Researcher: The target is the ubiquinol-cytochrome c reductase iron-sulfur subunit from Actinomycetes, with this sequence: MAPTSVASAPAGDGAGGGDGAGLARTADIPEGGGKIFADRKIVVVQPTAGEFRAFSATCTHQGCTVDNVSGGMINCPCHGSMFNLDGTVMGGPATRPLPQVQIKVDGDTISLA

The starting minibinder is: PSFSPEEEALLRRMIEEFLRKNLPLVDFENLSEEEAVAKLYQKFVAIFEKKFGSKAVKNWRALYKLFKRIFRRIRNQ

This is the structural model for those sequences.
Amino acid sequence: MAPTSVASAPAGDGAGGGDGAGLARTADIPEGGGKIFADRKIVVVQPTAGEFRAFSATCTHQGCTVDNVSGGMINCPCHGSMFNLDGTVMGGPATRPLPQVQIKVDGDTISLA
Amino acid sequence: PSFSPEEEALLRRMIEEFLRKNLPLVDFENLSEEEAVAKLYQKFVAIFEKKFGSKAVKNWRALYKLFKRIFRRIRNQ
């Protein structure tokens, strides 16, 4: 990482772009929950405070995109598949976990690794 | 125990009221029972969290098991 990166003040809070470097701000990810970045097919979760993980948002049943994180789970609307915040199957017809996506957390910024 | 007797009684009442309203709307010609119960559970959780917050339940897996048990009981009546 270049220590001399001069951050221009980004426009707007939490509105970091869709570029590969700036996926989200940590403040955008609810504790015990998560946020879906449908354009990138990524879900980012915060299972416990300060711990962030990311997974493919493509449901392992038939390829629908998961559409919310609620009830401590990542939810697919098509046939009811539900995934724990570690990506493993909790319920519904899916039988395989969501593939992990590598991220890094640098200060308050979450980016693709 | 996953829930106190008081918590479980409240959850059972809420689940029964939810399922009585929503179960008749399910298209079982195109959904298996497993798919139907899972989709209904997602809807129930969304409503529950909106009312009570995401921290109201500490054991979501136990809630899902309770939901499934009540689903099967009502559907078989």

Modeller: All the structures and outcomes here are computed predictions, untested by experiment.

Researcher: The first step is Glu34→Tyr + Ala38→Arg, in the binder's second helix. Glu34 rests against the target's Gly92, and Ala38 against its Gly80. What happens?

Modeller: The variant is a far poorer predicted binder than the start, and it has no reliable placement on the target. Alanine lying against a glycine suggests a close approach with little room for arginine, though either mutation could be responsible.

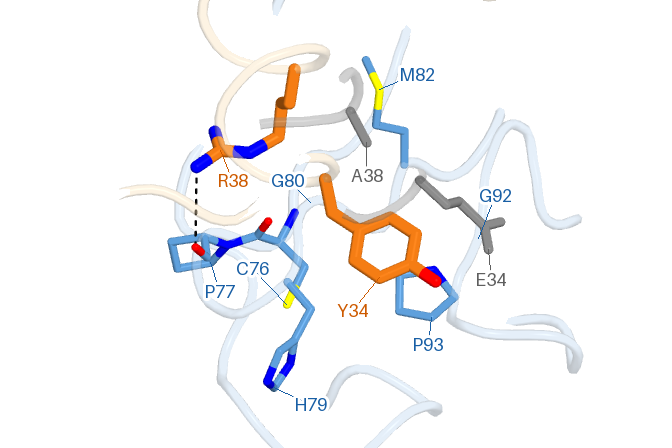
Glu34→Tyr + Ala38→Arg near the target's Gly80, Gly92 and Pro93, with old side chains in gray, new ones in orange and target residues in blue. These views use one predicted model apiece and draw its polar contacts as dashes; the discussion ignores those that don't recur across predictions.

Researcher: What about Glu35→Tyr + Tyr64→Trp?

Modeller: Glu35 touches the target's His79 and Pro93, while Tyr64, in the binder's third helix, covers the target's Met82, Met90 and Gly91. Changing both gives a much poorer predicted binder whose position is uncertain. Each replacement adds bulk, so crowding is plausible, but their effects can't be separated.

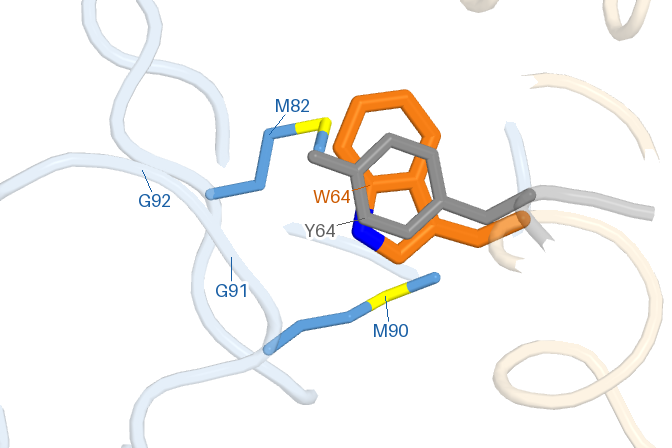
Tyr64→Trp beside the target's Met82, Met90 and Gly91.

Researcher: And Glu34→Pro alone, where the binder meets the target's Gly92?

Modeller: That is a poorer predicted binder, so the start remains the running best. Pro34 makes no lasting contact with the target. Losing the touch on Gly92 may be the cost, or proline, which has no backbone NH, may disturb this part of the helix.

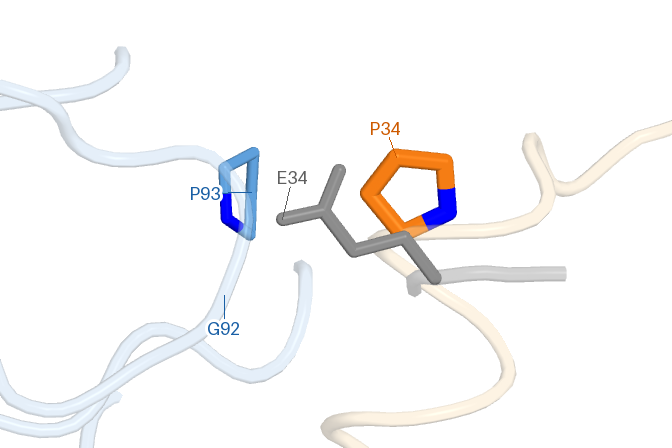
Glu34→Pro with the target's Gly92 and Pro93.

Researcher: Next is Lys39→Asn + Val45→Asn, both in the second helix.

Modeller: Lys39 hydrogen-bonds to the backbone of the target's Pro77 and Cys78 and lies against its His79. Val45 only grazes the target's Ser70 and Gly71. The result is a far poorer predicted binder, with no dependable arrangement of the complex. Asparagine is short, polar and unfavorable in helices, so two of them might weaken both the packing and the helix.

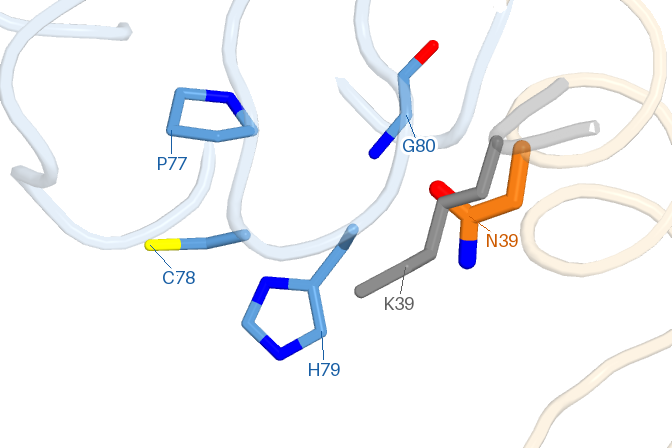
Lys39→Asn next to the target's Pro77, Cys78 and His79.

Researcher: What does Gln42 do, and how does Gln42→Ser fare?

Modeller: From the second helix, Gln42 fits against the target's Asn75, Gly80 and Met82 and hydrogen-bonds to the backbone of its Cys76, Gly80 and Ser81. Serine makes the design a much poorer predicted binder, without a trustworthy docking position. Glutamine's amide can both donate and accept hydrogen bonds, and serine is probably too short to reach the same backbone groups.

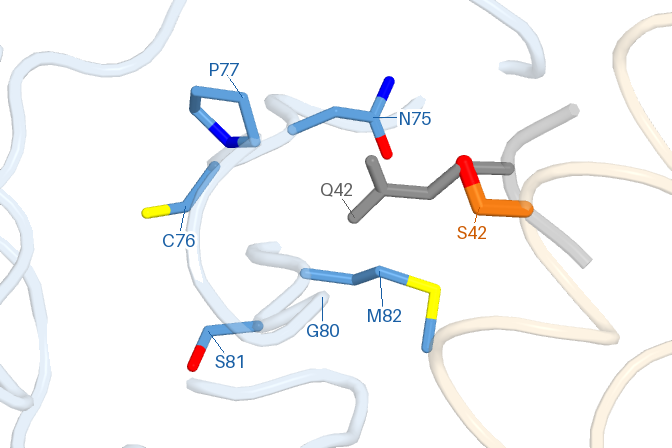
Gln42→Ser facing the target's Asn75, Cys76, Gly80, Ser81 and Met82.

Researcher: Farther along that helix, Glu49 touches the target's Ser70 and hydrogen-bonds to the backbone of its Gly71. What comes of Glu49→Arg?

Modeller: It yields a far poorer predicted binder, too uncertainly placed to assign new contacts. Glutamate can accept a hydrogen bond from a backbone NH, whereas arginine's side chain is a donor, longer and opposite in charge. It likely cannot fill the same role.

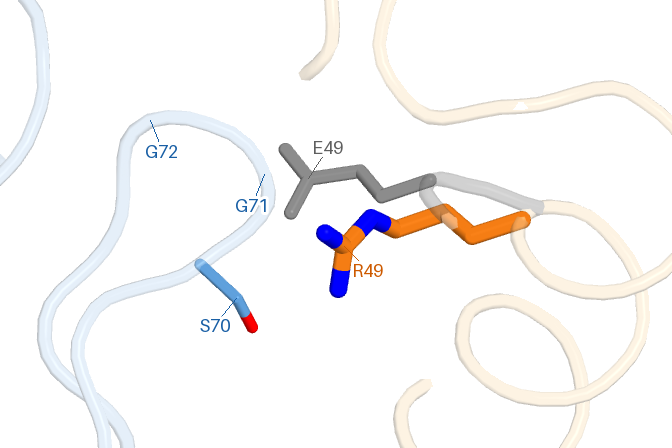
Glu49→Arg by the target's Ser70, Gly71 and Gly72.

Researcher: Then comes Lys39→Leu + Phe48→Leu, also in the second helix.

Modeller: Lys39 has those backbone bonds to the target's Pro77 and Cys78, plus its contact with His79, while Phe48 has no consistent contact with the target. This variant is a better predicted binder and becomes the running best, so both mutations carry forward. Leu39 gives up the hydrogen bonds and sits against the target's His79 and Gly80, and Leu48 stays out of the interface. Leucine favors helices and may cover this patch without the cost of burying a charge, but neither mutation can be credited alone.

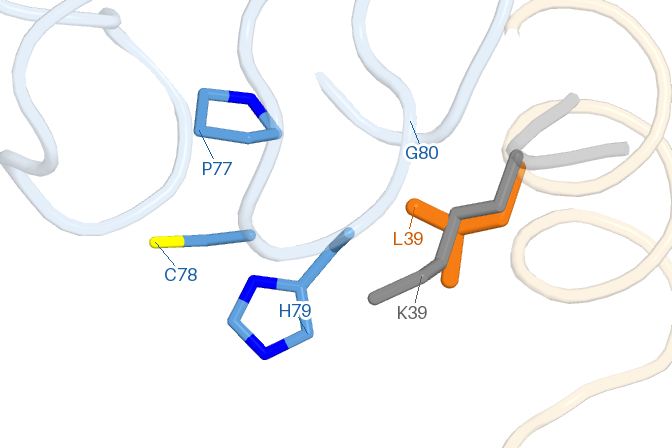
Lys39→Leu alongside the target's Pro77, Cys78, His79 and Gly80.

Researcher: On that design, what does Ala38→Asp + Tyr64→Arg do? Ala38 meets the target's Gly80, and Tyr64 its Met82, Met90 and Gly91.

Modeller: Against the running best, it is a much poorer predicted binder, and no clear binding geometry emerges. Both mutations put a charge where an uncharged side chain packs, and pulling water away from either charge could be costly.

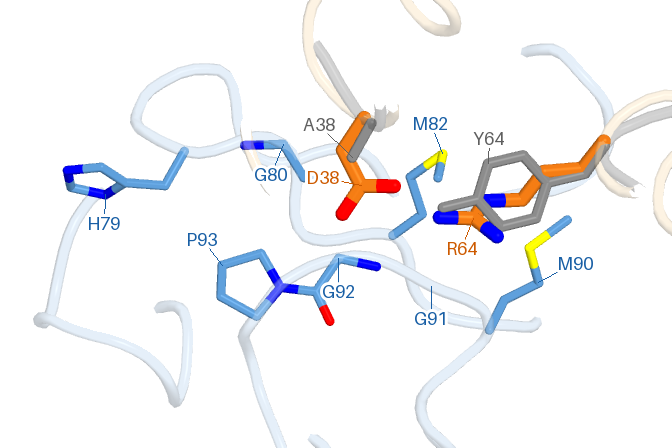
Ala38→Asp + Tyr64→Arg, overlaid on the earlier design's pose, near the target's Gly80, Met82 and Met90.

Researcher: How about Glu35→Asn + Ala38→Tyr, where Glu35 lies against the target's His79 and Pro93, and Ala38 against its Gly80?

Modeller: A far poorer predicted binder results, with no reliable fit to the target. A tyrosine ring may be too large for the space over Gly80, although shortening the binder's residue 35 could matter too.

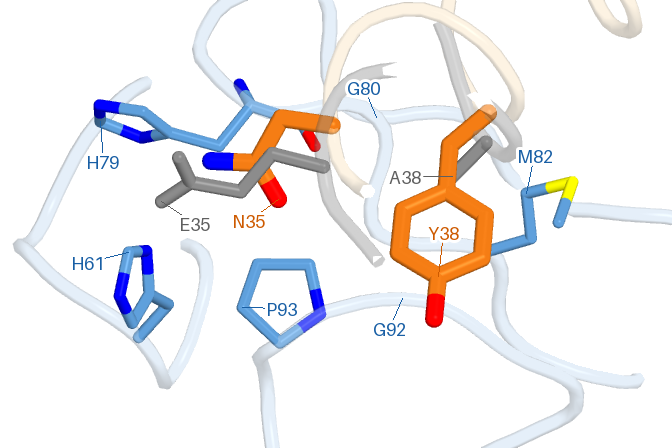
Glu35→Asn + Ala38→Tyr with the target's His79, Gly80 and Pro93.

Researcher: The next step is Ala38→Leu + Gln42→Tyr.

Modeller: In the running best, Ala38 touches the target's Gly80. Gln42 contacts the target's Asn75 and Met82 and keeps its backbone bonds to Cys76, Gly80 and Ser81. Replacing the pair produces a much poorer predicted binder whose contacts can't be trusted. These binder positions are a helical turn apart, so enlarging both may hold the helix off the target, and tyrosine is unlikely to reproduce the amide's bonds.

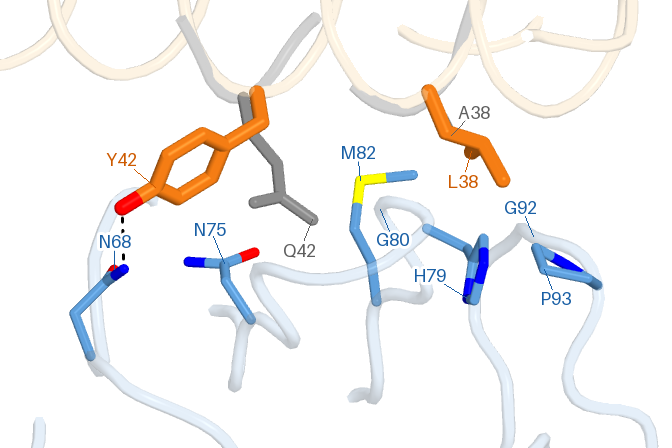
Ala38→Leu + Gln42→Tyr near the target's Asn75, Gly80 and Met82.

Researcher: Starting from those same contacts around the target's Gly80, what about Ala38→Arg + Gln42→Leu?

Modeller: This too is a far poorer predicted binder, and its placement is unresolved. Leucine is close to glutamine in size, but its side chain cannot form hydrogen bonds. That loss, crowding by arginine, or both could explain it.

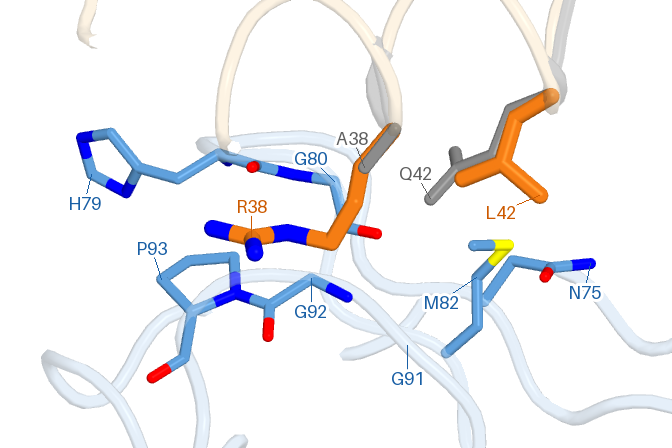
Ala38→Arg + Gln42→Leu, superimposed on the earlier design's pose, beside the target's Asn75, His79, Gly80 and Met82.

Researcher: Back at Glu49, which touches the target's Ser70 and bonds to its Gly71 backbone, how does Glu49→Tyr do?

Modeller: The design becomes a much poorer predicted binder, lacking a well-defined position on the target. Tyrosine's hydroxyl can form hydrogen bonds, but at the end of a rigid ring it is probably misplaced for this one.

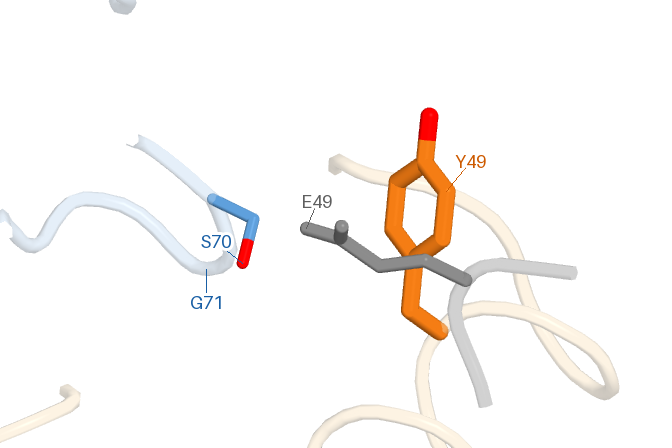
Glu49→Tyr next to the target's Ser70 and Gly71.

Researcher: And Glu49→Leu, at that same site on the target's Ser70 and Gly71?

Modeller: It is a poorer predicted binder than the running best, though the drop is not as severe. Leu49 still leans on Ser70, but the bond to Gly71 is gone. Taken with arginine and tyrosine, this suggests that a medium-sized side chain preserves the fit, while glutamate adds a useful hydrogen bond.

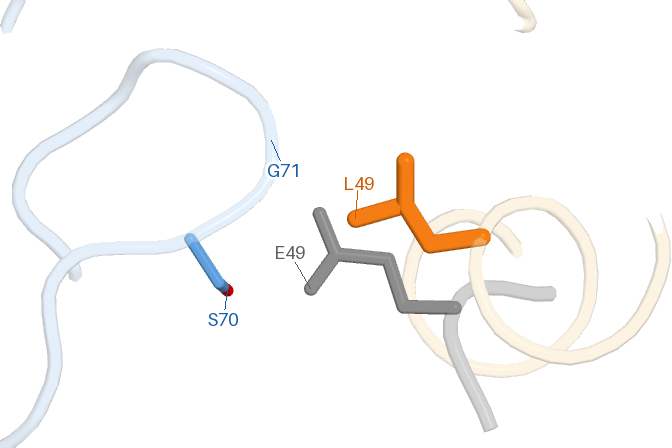
Glu49→Leu with the target's Ser70 and Gly71.

Researcher: What follows from Glu34→Gln + Gln42→Gly? Glu34 touches the target's Gly92, and Gln42 bonds to the backbone of its Cys76, Gly80 and Ser81.

Modeller: Together they make a far poorer predicted binder, with no convincing docked arrangement. Glycine removes the bonding side chain entirely and tends to loosen helices, so it is the likelier cause, although this step doesn't isolate it.

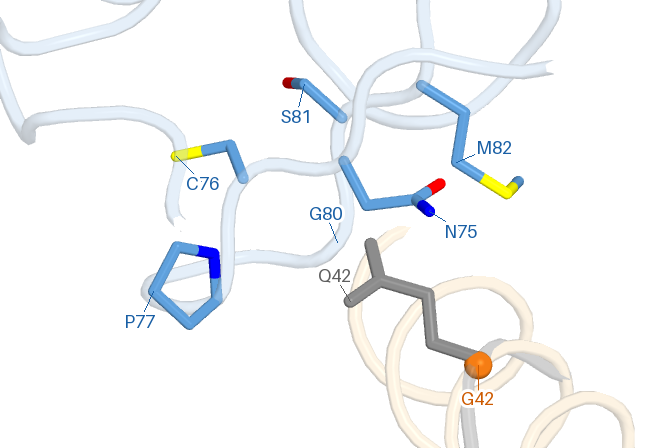
Gln42→Gly, placed on the earlier design's pose, facing the target's Cys76, Gly80 and Ser81.

Researcher: And Glu34→Asp + Gln42→Ser, replacing the same residues with the same contacts?

Modeller: The outcome is again a much poorer predicted binder that cannot be placed with confidence. Both side chains get shorter. Gln42→Ser alone causes a large loss in the starting design, so it may be enough here, and the effect of aspartate remains unknown.

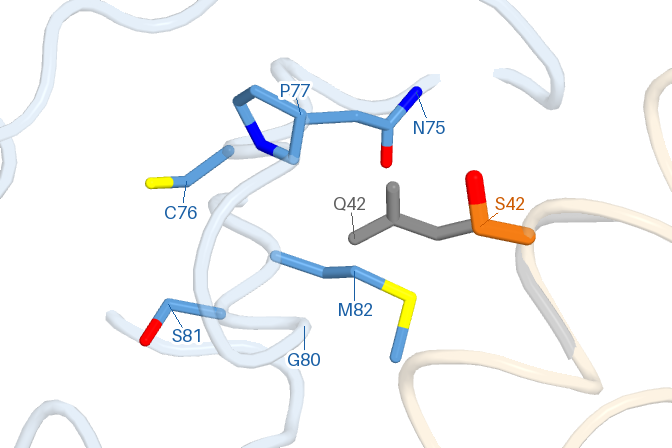
Gln42→Ser, overlaid on the earlier design's pose, near the target's Asn75, Cys76, Gly80 and Ser81.

Researcher: Now take Trp60→Pro, in the binder's third helix, where the tryptophan rests on the target's Gly71.

Modeller: That is a far better predicted binder, and it becomes the running best. Pro60 nestles against the target's Gly72 and Met73, and the binder's Val57, in the preceding loop, now touches the target's Gly71. Removing the bulky indole may let this end of the binder sit closer. Proline is also often tolerated near the start of a helix, where it could steady the local backbone.

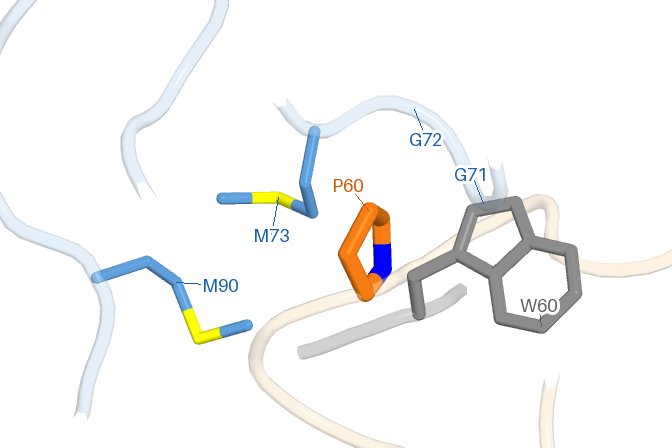
Trp60→Pro beside the target's Gly71, Gly72, Met73 and Met90.

Researcher: Which design is best overall?

Modeller: The one carrying Lys39→Leu + Phe48→Leu + Trp60→Pro. It is a far better predicted binder than the start, and its interface is modelled with confidence. Its sequence is: PSFSPEEEALLRRMIEEFLRKNLPLVDFENLSEEEAVALLYQKFVAILEKKFGSKAVKNPRALYKLFKRIFRRIRNQ

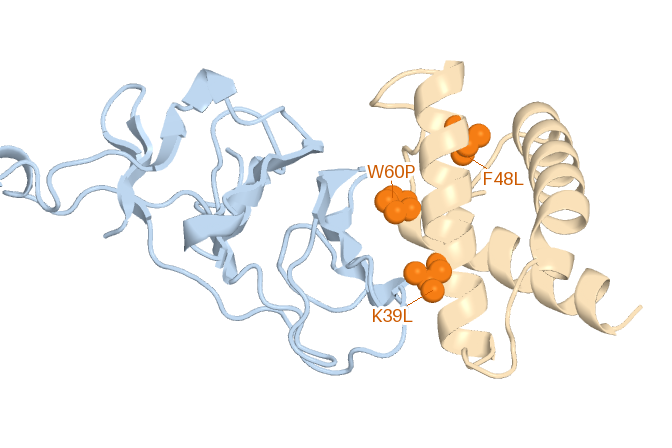
The whole final complex, with the target in pale blue, the binder in pale orange and the side chains that differ from the start as orange spheres.

Researcher: So what does this target want from a binder?

Modeller: The predictions favor a close fit to a glycine-rich surface of loops and short strands, with hydrogen bonds to its exposed backbone. The clearest preferences on the binder are glutamine at 42, reaching the target's Cys76, Gly80 and Ser81, and glutamate at 49, bonding to its Gly71.

Around those, they favor nonpolar packing. A compact proline at 60, against the target's Gly72 and Met73, has the most direct support. Leucine at 39, over the target's His79 and Gly80, is supported only together with leucine at 48. The best design also keeps a small Ala38 on the target's Gly80, aromatic Tyr41 on its Met82, Tyr64 on its Met82 and Met90, and Glu34 and Glu35 around its Pro93.

The predictions argue against shortening the binder's Gln42, putting arginine, tyrosine or leucine at 49, or placing proline at 34. Bulk or charge at 38 and replacements for Tyr64 also look unfavorable, though that evidence comes only from paired mutations.